Biochemist: The target is bacterial translation initiation factor IF-1, a small protein that helps the ribosome begin protein synthesis. The site is a patch of strands and adjoining loops, and the binder is an antibody Fv, numbered sequentially along each chain.

Target: MSKKDVIRARGEVTEVLPDSMYRVKLDNDHDALCVASGRMRKNFIRVVVGDRVVVEFSPYDLTRGRIVYRET

Starting design: VH: QVQLQQSGPRLVRPSQTLSLTCAISGDSDPDTINWDSWIRQSPSRGLEWLGRTIVRSRRYDDYAVSVKSRITVNPDTSRNQFTLQLNSVTPEDTALYYCARISITSSSFIPAFQYWGQGTLVTVSS VL: QSALTQPASVSGSPGQSITISCTGTSSDIGGNLFVSWYQQHPDKAPKVLLYEVSKRPSGVSSRFSGSKSGNTASLTISGLQAEDQADYHCSSYDSSGLEVFGGGTKLTVL

In silico complex, binder last:
């Protein structure tokens, strides 16, 4: 999927869920259900409540976001 | 401000193809993701979503199971339009047809049909 | 036979509160946050009232509120007014990402 195809938004992690899932309150007011990206999982990047993150959505599935970056 | 304007015939004979056009004006944000749909309404069935097209680097289409074998929703980005093609119509396809759009940006995430055409009453009859 | 079940009609008097239900399954209403409500006056296109269960777009009165529990979403209209007399439709996505609508509810303000 091309970089131009995704919606990218920032937000704050509000809940850590089982199976590497998270709830993120996005700055655009969307309450997103997210997974950590494969890259983040491979690099053992932990995500906790209160972290600022960047989330991507595919253009055809708005129900699931992917956390691609944790802001430091 | 985004506006959707419909056009197309109001009478179609059984077995023919129903074709409707939705012209979009006021859209100026190229980073918006648009879900462009056709939705029809009848007294017996209420609102019935038929299908959509999403145009990015490629095209993503989805259709309701009830019409999947007969429907195509075609984008025409050069004219800022999209069309409904419903083949092999019967009197059960008589309905008020709407085009409708969901628009999503990084700053505005409203996954609901905020934009609707004016509606086209299509009668399928001999 | 709409995918989501709404009562065919409800009624209330000015100033009262009413609730319209929308029942689906764990594959749609129960499985995601994408529940929307639309108001439709006679001879007009639907207008979004609520999205994501309970969120109001700009310009929609706070008299309209929404919730869900399990497989049932609810629209509540408080302080009923004559102009609230309209048809009301719920919608969601199914497990395949397709849009599904309720059968519609006619609200009569007495």
């Amino acid at each position: 999927m091309s970089k131009k195809d995704v919606i990218r938004a920032r937000g704050e992690v509000t809940e850590v869920l089982p199976d590497s899932m998270y709830r993120v309150k996005l700055d655009n007011d969307h309450d997103a259900l997210c997974v950590a990206s494969g890259r983040m999982r491979k690099n053992f990047i932990r995500v906790v409540v209160g972290d600022r993150v960047v989330v991507e959505f595919s253009p055809y599935d708005l129900t699931r976001g992917r956390i691609v970056y944790r802001e430091t | 401000q985004v506006q959707l304007q419909q056009s197309g015939p109001r009478l179609v004979r059984p077995s023919q193809t129903l074709s409707l056009t939705c012209a979009i004006s006021g859209d100026s944000d190229p980073d918006t993701i648009n879900w462009d749909s056709w939705i029809r309404q009848s007294p017996s069935r209420g609102l019935e979503w038929l299908g959509r097209t999403i145009v990015r680097s490629r095209r993503y289409d989805d259709y309701a199971v009830s019409v999947k074998s007969r429907i195509t929703v075609n984008p025409d980005t050069s004219r800022n339009q999209f069309t409904l093609q419903l083949n092999s119509v019967t009197p059960e396809d008589t309905a008020l047809y709407y085009c409708a759009r969901i628009s999503i940006t990084s700053s505005s995430f409203i996954p609901a049909f905020q934009y609707w055409g004016q509606g086209t009453l299509v009668t399928v009859s001999s | 036979q709409s995918a989501l079940t709404q009562p065919a009609s409800v009624s209330g008097s000015p100033g009262q509160s009413i609730t319209i239900s929308c029942t689906g399954t764990s594959s749609d209403i129960g499985g995601n946050l994408f529940v929307s409500w639309y108001q439709q006056h006679p001879d007009k296109a639907p207008k979004v009232l609520l999205y994501e269960v309970s969120k109001r777009p700009s310009g929609v009165s706070s008299r309209f509120s929404g919730s869900k529990s399990g497989n049932t979403a609810s629209l509540t209209i408080s302080g009923l007014q004559a102009e609230d007399q309209a048809d009301y439709h719920c919608s969601s996505y199914d497990s395949s990402g397709l849009e599904v609508f309720g059968g519609g509810t006619k609200l009569t303000v007495l």

How do they meet?

Structural biologist: Every structure and binding outcome here is a computed prediction, not a measurement. The heavy chain covers target D5, I7, N28, F57 and the loop from P59 to L62. The light chain lies over target D29, D31 and T63, and both chains reach target H30 and L62.

Biochemist: Heavy Y60 rests on target P59 and Y60, heavy F109 on target N28, H30, F57 and L62, and light F34 on target H30, L62 and T63. Is heavy Y60→W + heavy F109→Q + light F34→H neutral for binding?

Structural biologist: No, it's predicted to be highly detrimental. No reliable pose emerges. Making both phenylalanines more polar probably costs hydrophobic packing, but the three effects can't be separated.

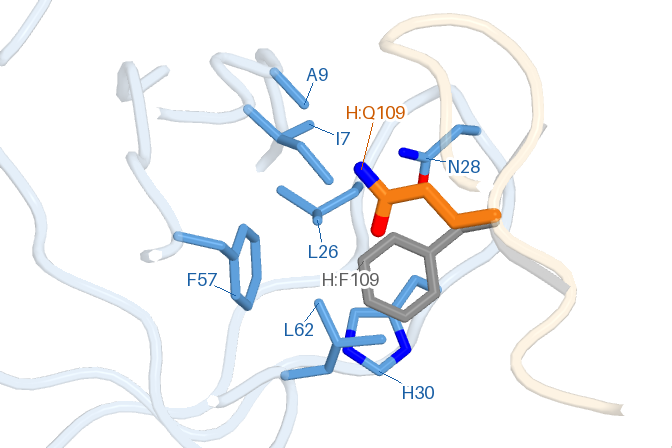
Heavy F109→Q overlaid on the earlier pose near target H30, F57 and L62, with the old side chain gray, the new one orange and target residues blue. These views use one predicted model apiece and draw its polar contacts as dashes; the text follows the consensus of the predictions, so the two can differ.

Biochemist: Light E52 hydrogen-bonds to target H30, while light K55 bonds to target D29's backbone and forms a salt bridge with target D31. Would you expect heavy Y60→W + light E52→Y + light K55→T to help engagement?

Structural biologist: No, I'd expect it to hinder engagement severely. The binder has no dependable placement. Losing those polar links is a plausible cause, though the tryptophan may contribute.

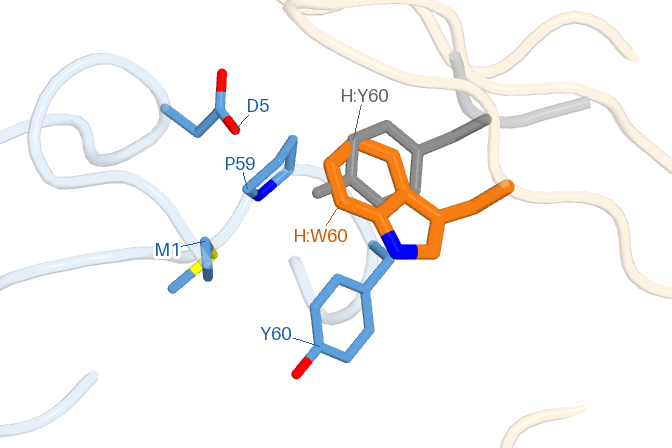
Heavy Y60→W near target D5, P59 and Y60.

Biochemist: Heavy P111 only grazes target L62. How does the heavy P111→F variant compare with the incumbent, our best design so far?

Structural biologist: It's predicted to bind far more weakly. Its position is uncertain, so contacts offer no explanation. In this sequence, replacing a rigid proline may unsettle CDR-H3.

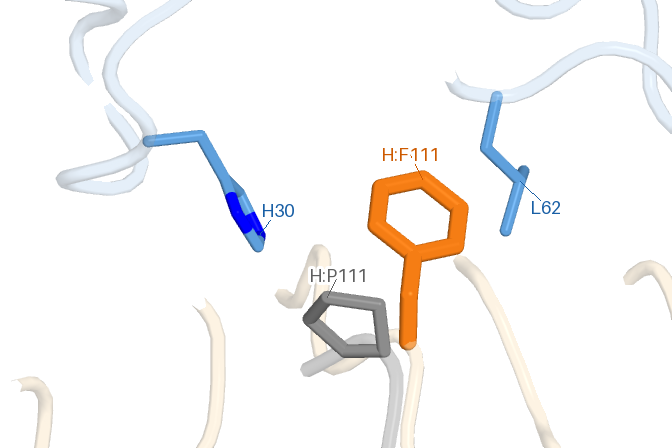
Heavy P111→F near target H30 and L62.

Biochemist: Heavy S57 hydrogen-bonds to target D5 through both backbone and side chain. Is heavy S57→F neutral?

Structural biologist: No, modelled binding suffers badly, with no trustworthy pose. Phenylalanine lacks the hydroxyl that suits an aspartate, and may also crowd it.

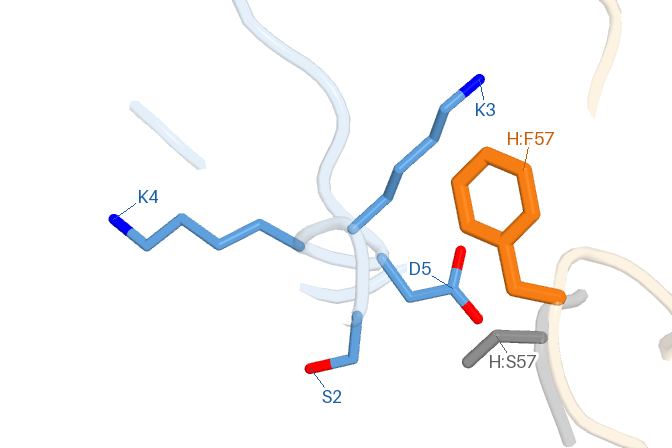
Heavy S57→F near target K4 and D5.

Biochemist: Heavy I54 lies against target P59 and Y60. Should heavy I54→D + heavy F109→H, which also changes the ring beside target F57, help?

Structural biologist: No, the prediction is a steep loss. The complex isn't reliably placed, possibly because both substitutions put polar groups against largely nonpolar surfaces.

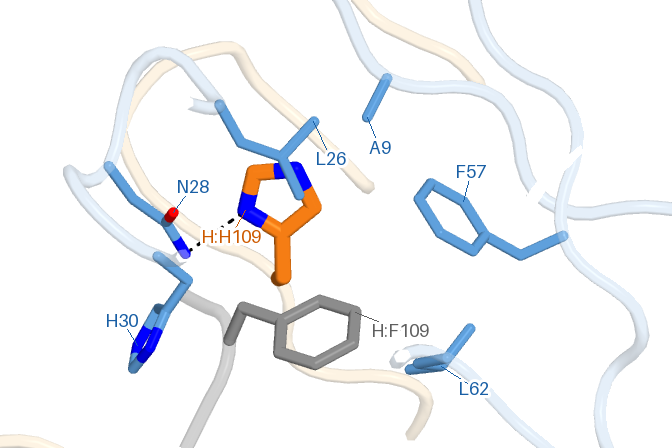
Heavy F109→H near target H30, F57 and L62.

Biochemist: Describe how light F34→W compares, with a larger ring at target H30, L62 and T63.

Structural biologist: Predicted binding is much weaker than the incumbent's. There's no convincing pose to inspect, but the indole may be too bulky for this spot.

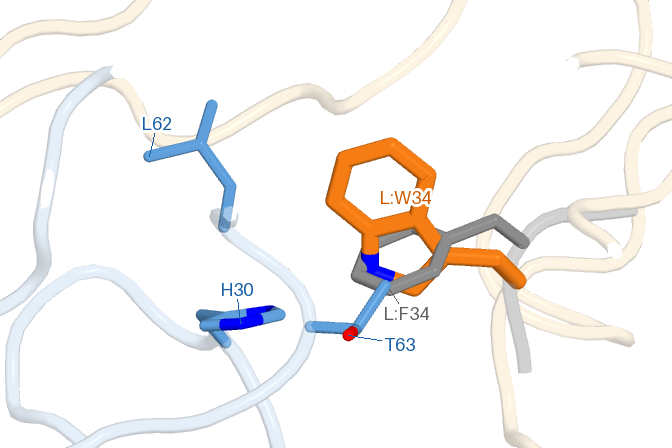
Light F34→W near target H30, L62 and T63.

Biochemist: Light E52 bonds to target H30 but sits near the like charge of target D31. Is light E52→S neutral?

Structural biologist: No, it's computed to be very harmful, leaving the docking unresolved. Serine removes the repulsion but is probably too short to keep the histidine bond.

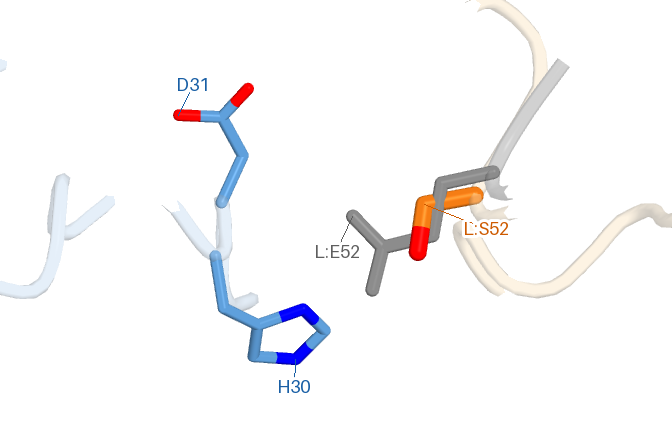
Light E52→S near target H30 and D31.

Biochemist: Would heavy F109→M alone help, where the ring meets target N28, H30, F57 and L62?

Structural biologist: No, it's expected to hinder engagement. The pose is uncertain. Methionine is still hydrophobic, so the flat aromatic shape may matter.

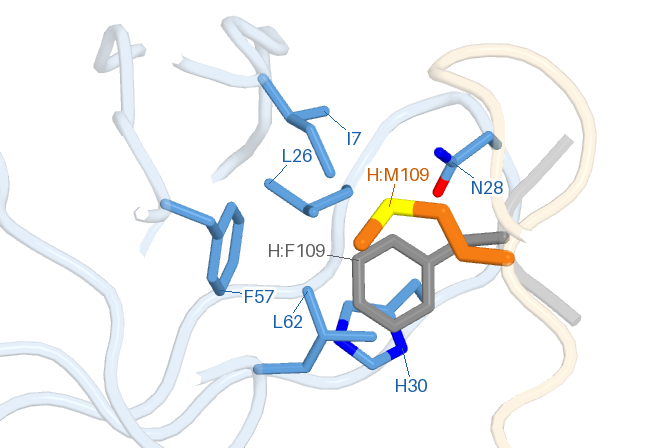
Heavy F109→M near target N28, H30, F57 and L62.

Biochemist: How does heavy Y60→R compare, replacing the tyrosine against target P59 and Y60?

Structural biologist: It's predicted to bind more tightly and becomes the incumbent. The arginine still touches target Y60, which gains packing from heavy R56 and a hydrogen bond from heavy R58's backbone. Heavy W35 and I54 stop packing against target P59, and heavy F109 leaves target N28. The gain plausibly comes from CDR-H2 settling around the target's tyrosine.

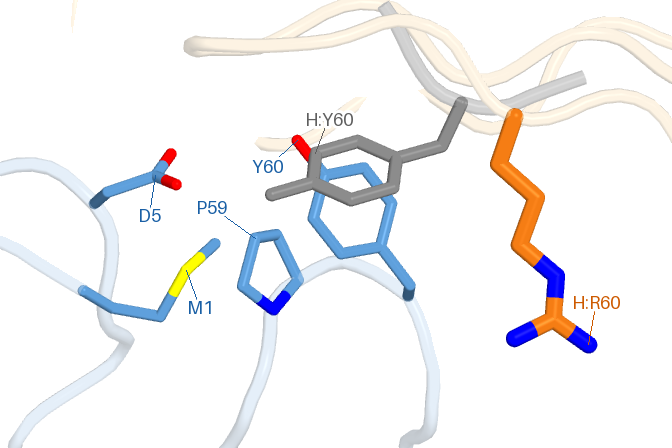
Heavy Y60→R near target D5, P59 and Y60.

Biochemist: On that background, is light E52→R neutral? It reverses the charge beside target H30 and D31.

Structural biologist: No, it's strongly detrimental in the prediction. The arginine bonds to target H30 and D29's backbone, but light K55 trades its backbone bond and its bridge to target D31 for a bridge to target D29. Heavy F109 shifts from target F57 to N28. Disturbing these neighbours probably outweighs the new bonds.

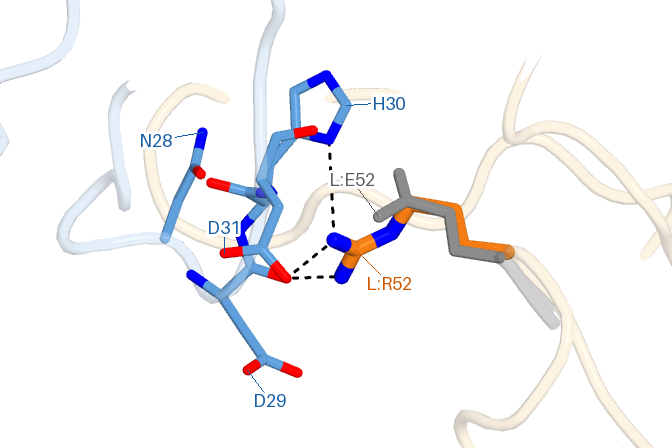
Light E52→R near target D29, H30 and D31.

Biochemist: Heavy T105 brushes target I7 and N28, and light L33 brushes target R23 and D31. Would you expect heavy T105→S + light L33→N to help?

Structural biologist: Yes, predicted engagement improves, and both carry forward. The serine keeps the same faint contacts and the asparagine makes no lasting one, so contacts don't explain the gain.

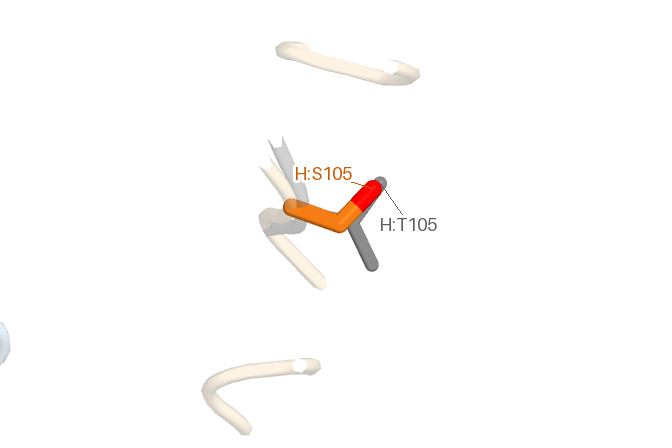
Heavy T105→S, with no target residue near enough to draw.

Biochemist: Heavy T32 and light D28 have no steady target contact, while light F34 now rests on target H30 and T63. Describe heavy T32→S + light D28→N + light F34→Y.

Structural biologist: Modelled binding is weaker than the incumbent's. The tyrosine adds a bond to target L62's backbone and heavy R56 one to target K4's, but heavy S57 loses its packing against target D5. Extra hydrogen bonds needn't mean a gain, though no substitution can be singled out.

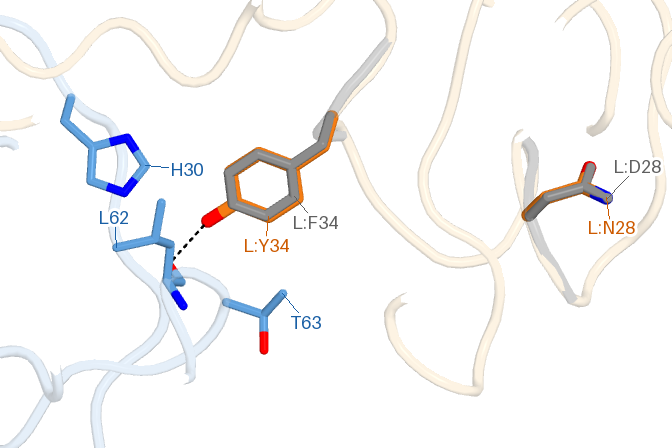
Light F34→Y + light D28→N, with target H30, L62 and T63.

Biochemist: Heavy P111 still skims target L62, and neither light D28 nor framework residue light Y51 steadily touches the target. Is heavy P111→F + light D28→N + light Y51→F neutral?

Structural biologist: No, it's predicted to be beneficial, and all three join the incumbent. Heavy F111 takes over packing against target L62 from heavy F109, and light E52 gains a bond to target D31's backbone. Heavy P111→F alone harms the starting design, so its effect seems to depend on its companions or on the substitutions already kept.

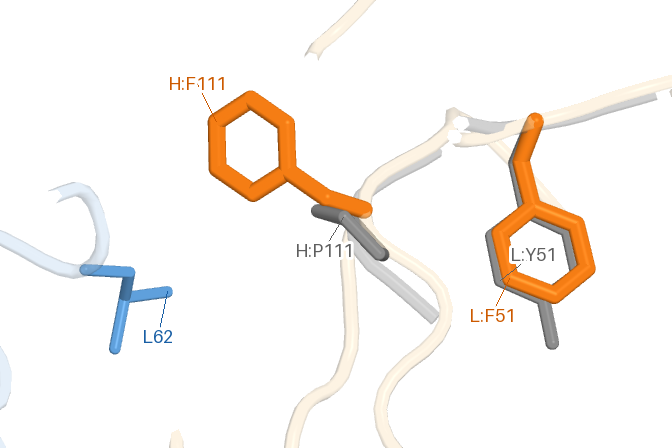
Heavy P111→F + light Y51→F, with target L62.

Biochemist: Heavy S57 holds target D5, heavy F109 meets target H30 and F57, and light F34 covers target H30, L62 and T63. Should heavy S57→L + heavy F109→D + light F34→Q help?

Structural biologist: No, computed engagement falls sharply, without a credible pose. Removing a hydroxyl and two aromatic rings likely weakens several anchors at once.

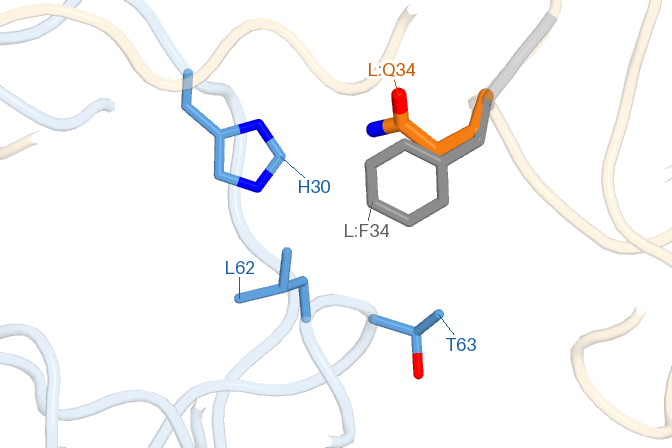
Light F34→Q overlaid on the earlier pose near target H30, L62 and T63.

Biochemist: Heavy W35 bonds to target P59's backbone and lies against target Y60 and L62. Light E52 bonds to target H30 and D31, and light Y93 touches target T63. How does heavy W35→I + light E52→H + light Y93→S compare?

Structural biologist: It's predicted to bind far more weakly. The isoleucine merely grazes target L62, the histidine hardly reaches target H30, and the serine has no steady contact. Heavy S57 and I104 also lose packing against target D5 and L62, respectively. The combined loss of bonds and packing is the likely cause.

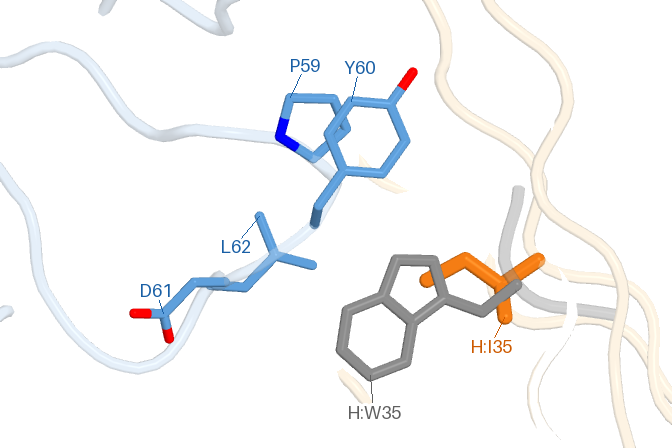
Heavy W35→I near target P59, Y60 and L62.

Biochemist: Heavy S107 only just reaches target N28. Is heavy S107→A neutral?

Structural biologist: Yes, it's about neutral in the prediction, and the incumbent stays. Alanine makes the same glancing contact, suggesting that the hydroxyl contributes little.

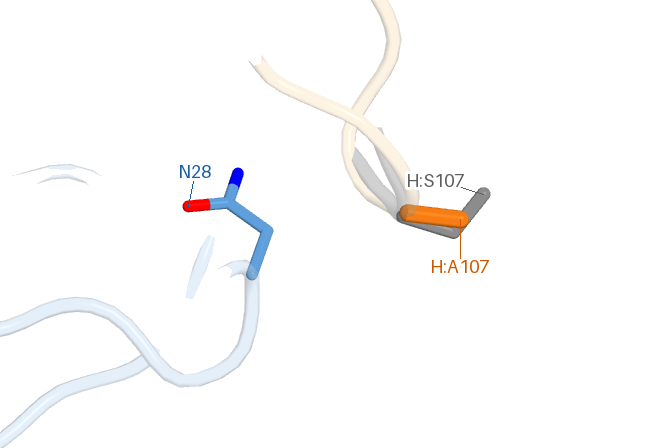
Heavy S107→A near target N28.

Biochemist: Heavy R56 forms a salt bridge with target D5 and lies along target P59 and Y60. With the other two positions making the contacts just described, would heavy R56→G + heavy S107→T + light F34→Y help?

Structural biologist: No, it's expected to hinder engagement. The glycine only brushes target Y60, the threonine only target N28, and heavy S57 loses packing against target D5. The tyrosine bonds to target H30 and T63's backbone, ceding target L62 to heavy I33 and F109. Losing the arginine plausibly hurts, but that isn't isolated.

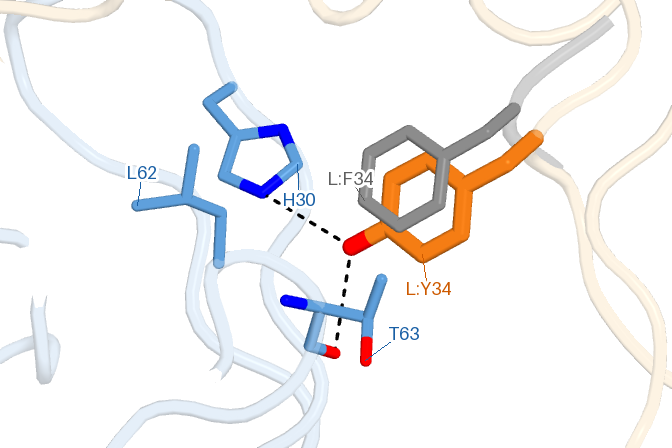
Light F34→Y near target H30, L62 and T63.

Biochemist: Which design is best overall?

Structural biologist: The one carrying heavy Y60→R + heavy T105→S + heavy P111→F + light D28→N + light L33→N + light Y51→F. It's predicted to bind far better than the start, with a confidently modelled interface.

Final design: VH: QVQLQQSGPRLVRPSQTLSLTCAISGDSDPDTINWDSWIRQSPSRGLEWLGRTIVRSRRRDDYAVSVKSRITVNPDTSRNQFTLQLNSVTPEDTALYYCARISISSSSFIFAFQYWGQGTLVTVSS VL: QSALTQPASVSGSPGQSITISCTGTSSNIGGNNFVSWYQQHPDKAPKVLLFEVSKRPSGVSSRFSGSKSGNTASLTISGLQAEDQADYHCSSYDSSGLEVFGGGTKLTVL

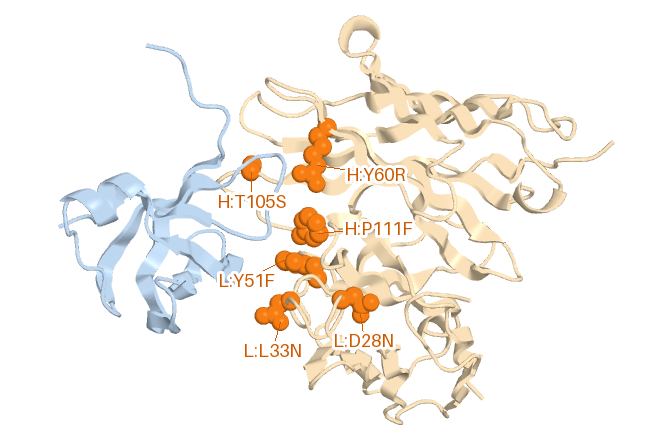
The whole final complex, with the target pale blue, the binder pale orange and side chains that differ from the start as orange spheres.

Biochemist: What does this target want from a binder?

Structural biologist: The predictions favor a hydrophobic centre with polar edges. Heavy I33, W35, I104, F109 and F111, with light F34 and Y93, cover target I7, H30, F57, P59, L62 and T63. Phenylalanine is preferred at heavy 109 and light 34, where even methionine and tryptophan, respectively, lose ground. At heavy 111 it appears to need the surrounding changes.

Around target Y60, they favor arginine over tyrosine at heavy 60, alongside heavy I54, R56 and R58. Target D5 suits the small hydrogen-bonding heavy S57 and the positive heavy R56. At the other edge, they favor light E52 against target H30, with light K55 bridging to target D31.

They argue against bulky rings at heavy 57, polar replacements for the central aromatics, and swapping out light E52 merely because it sits near another acid.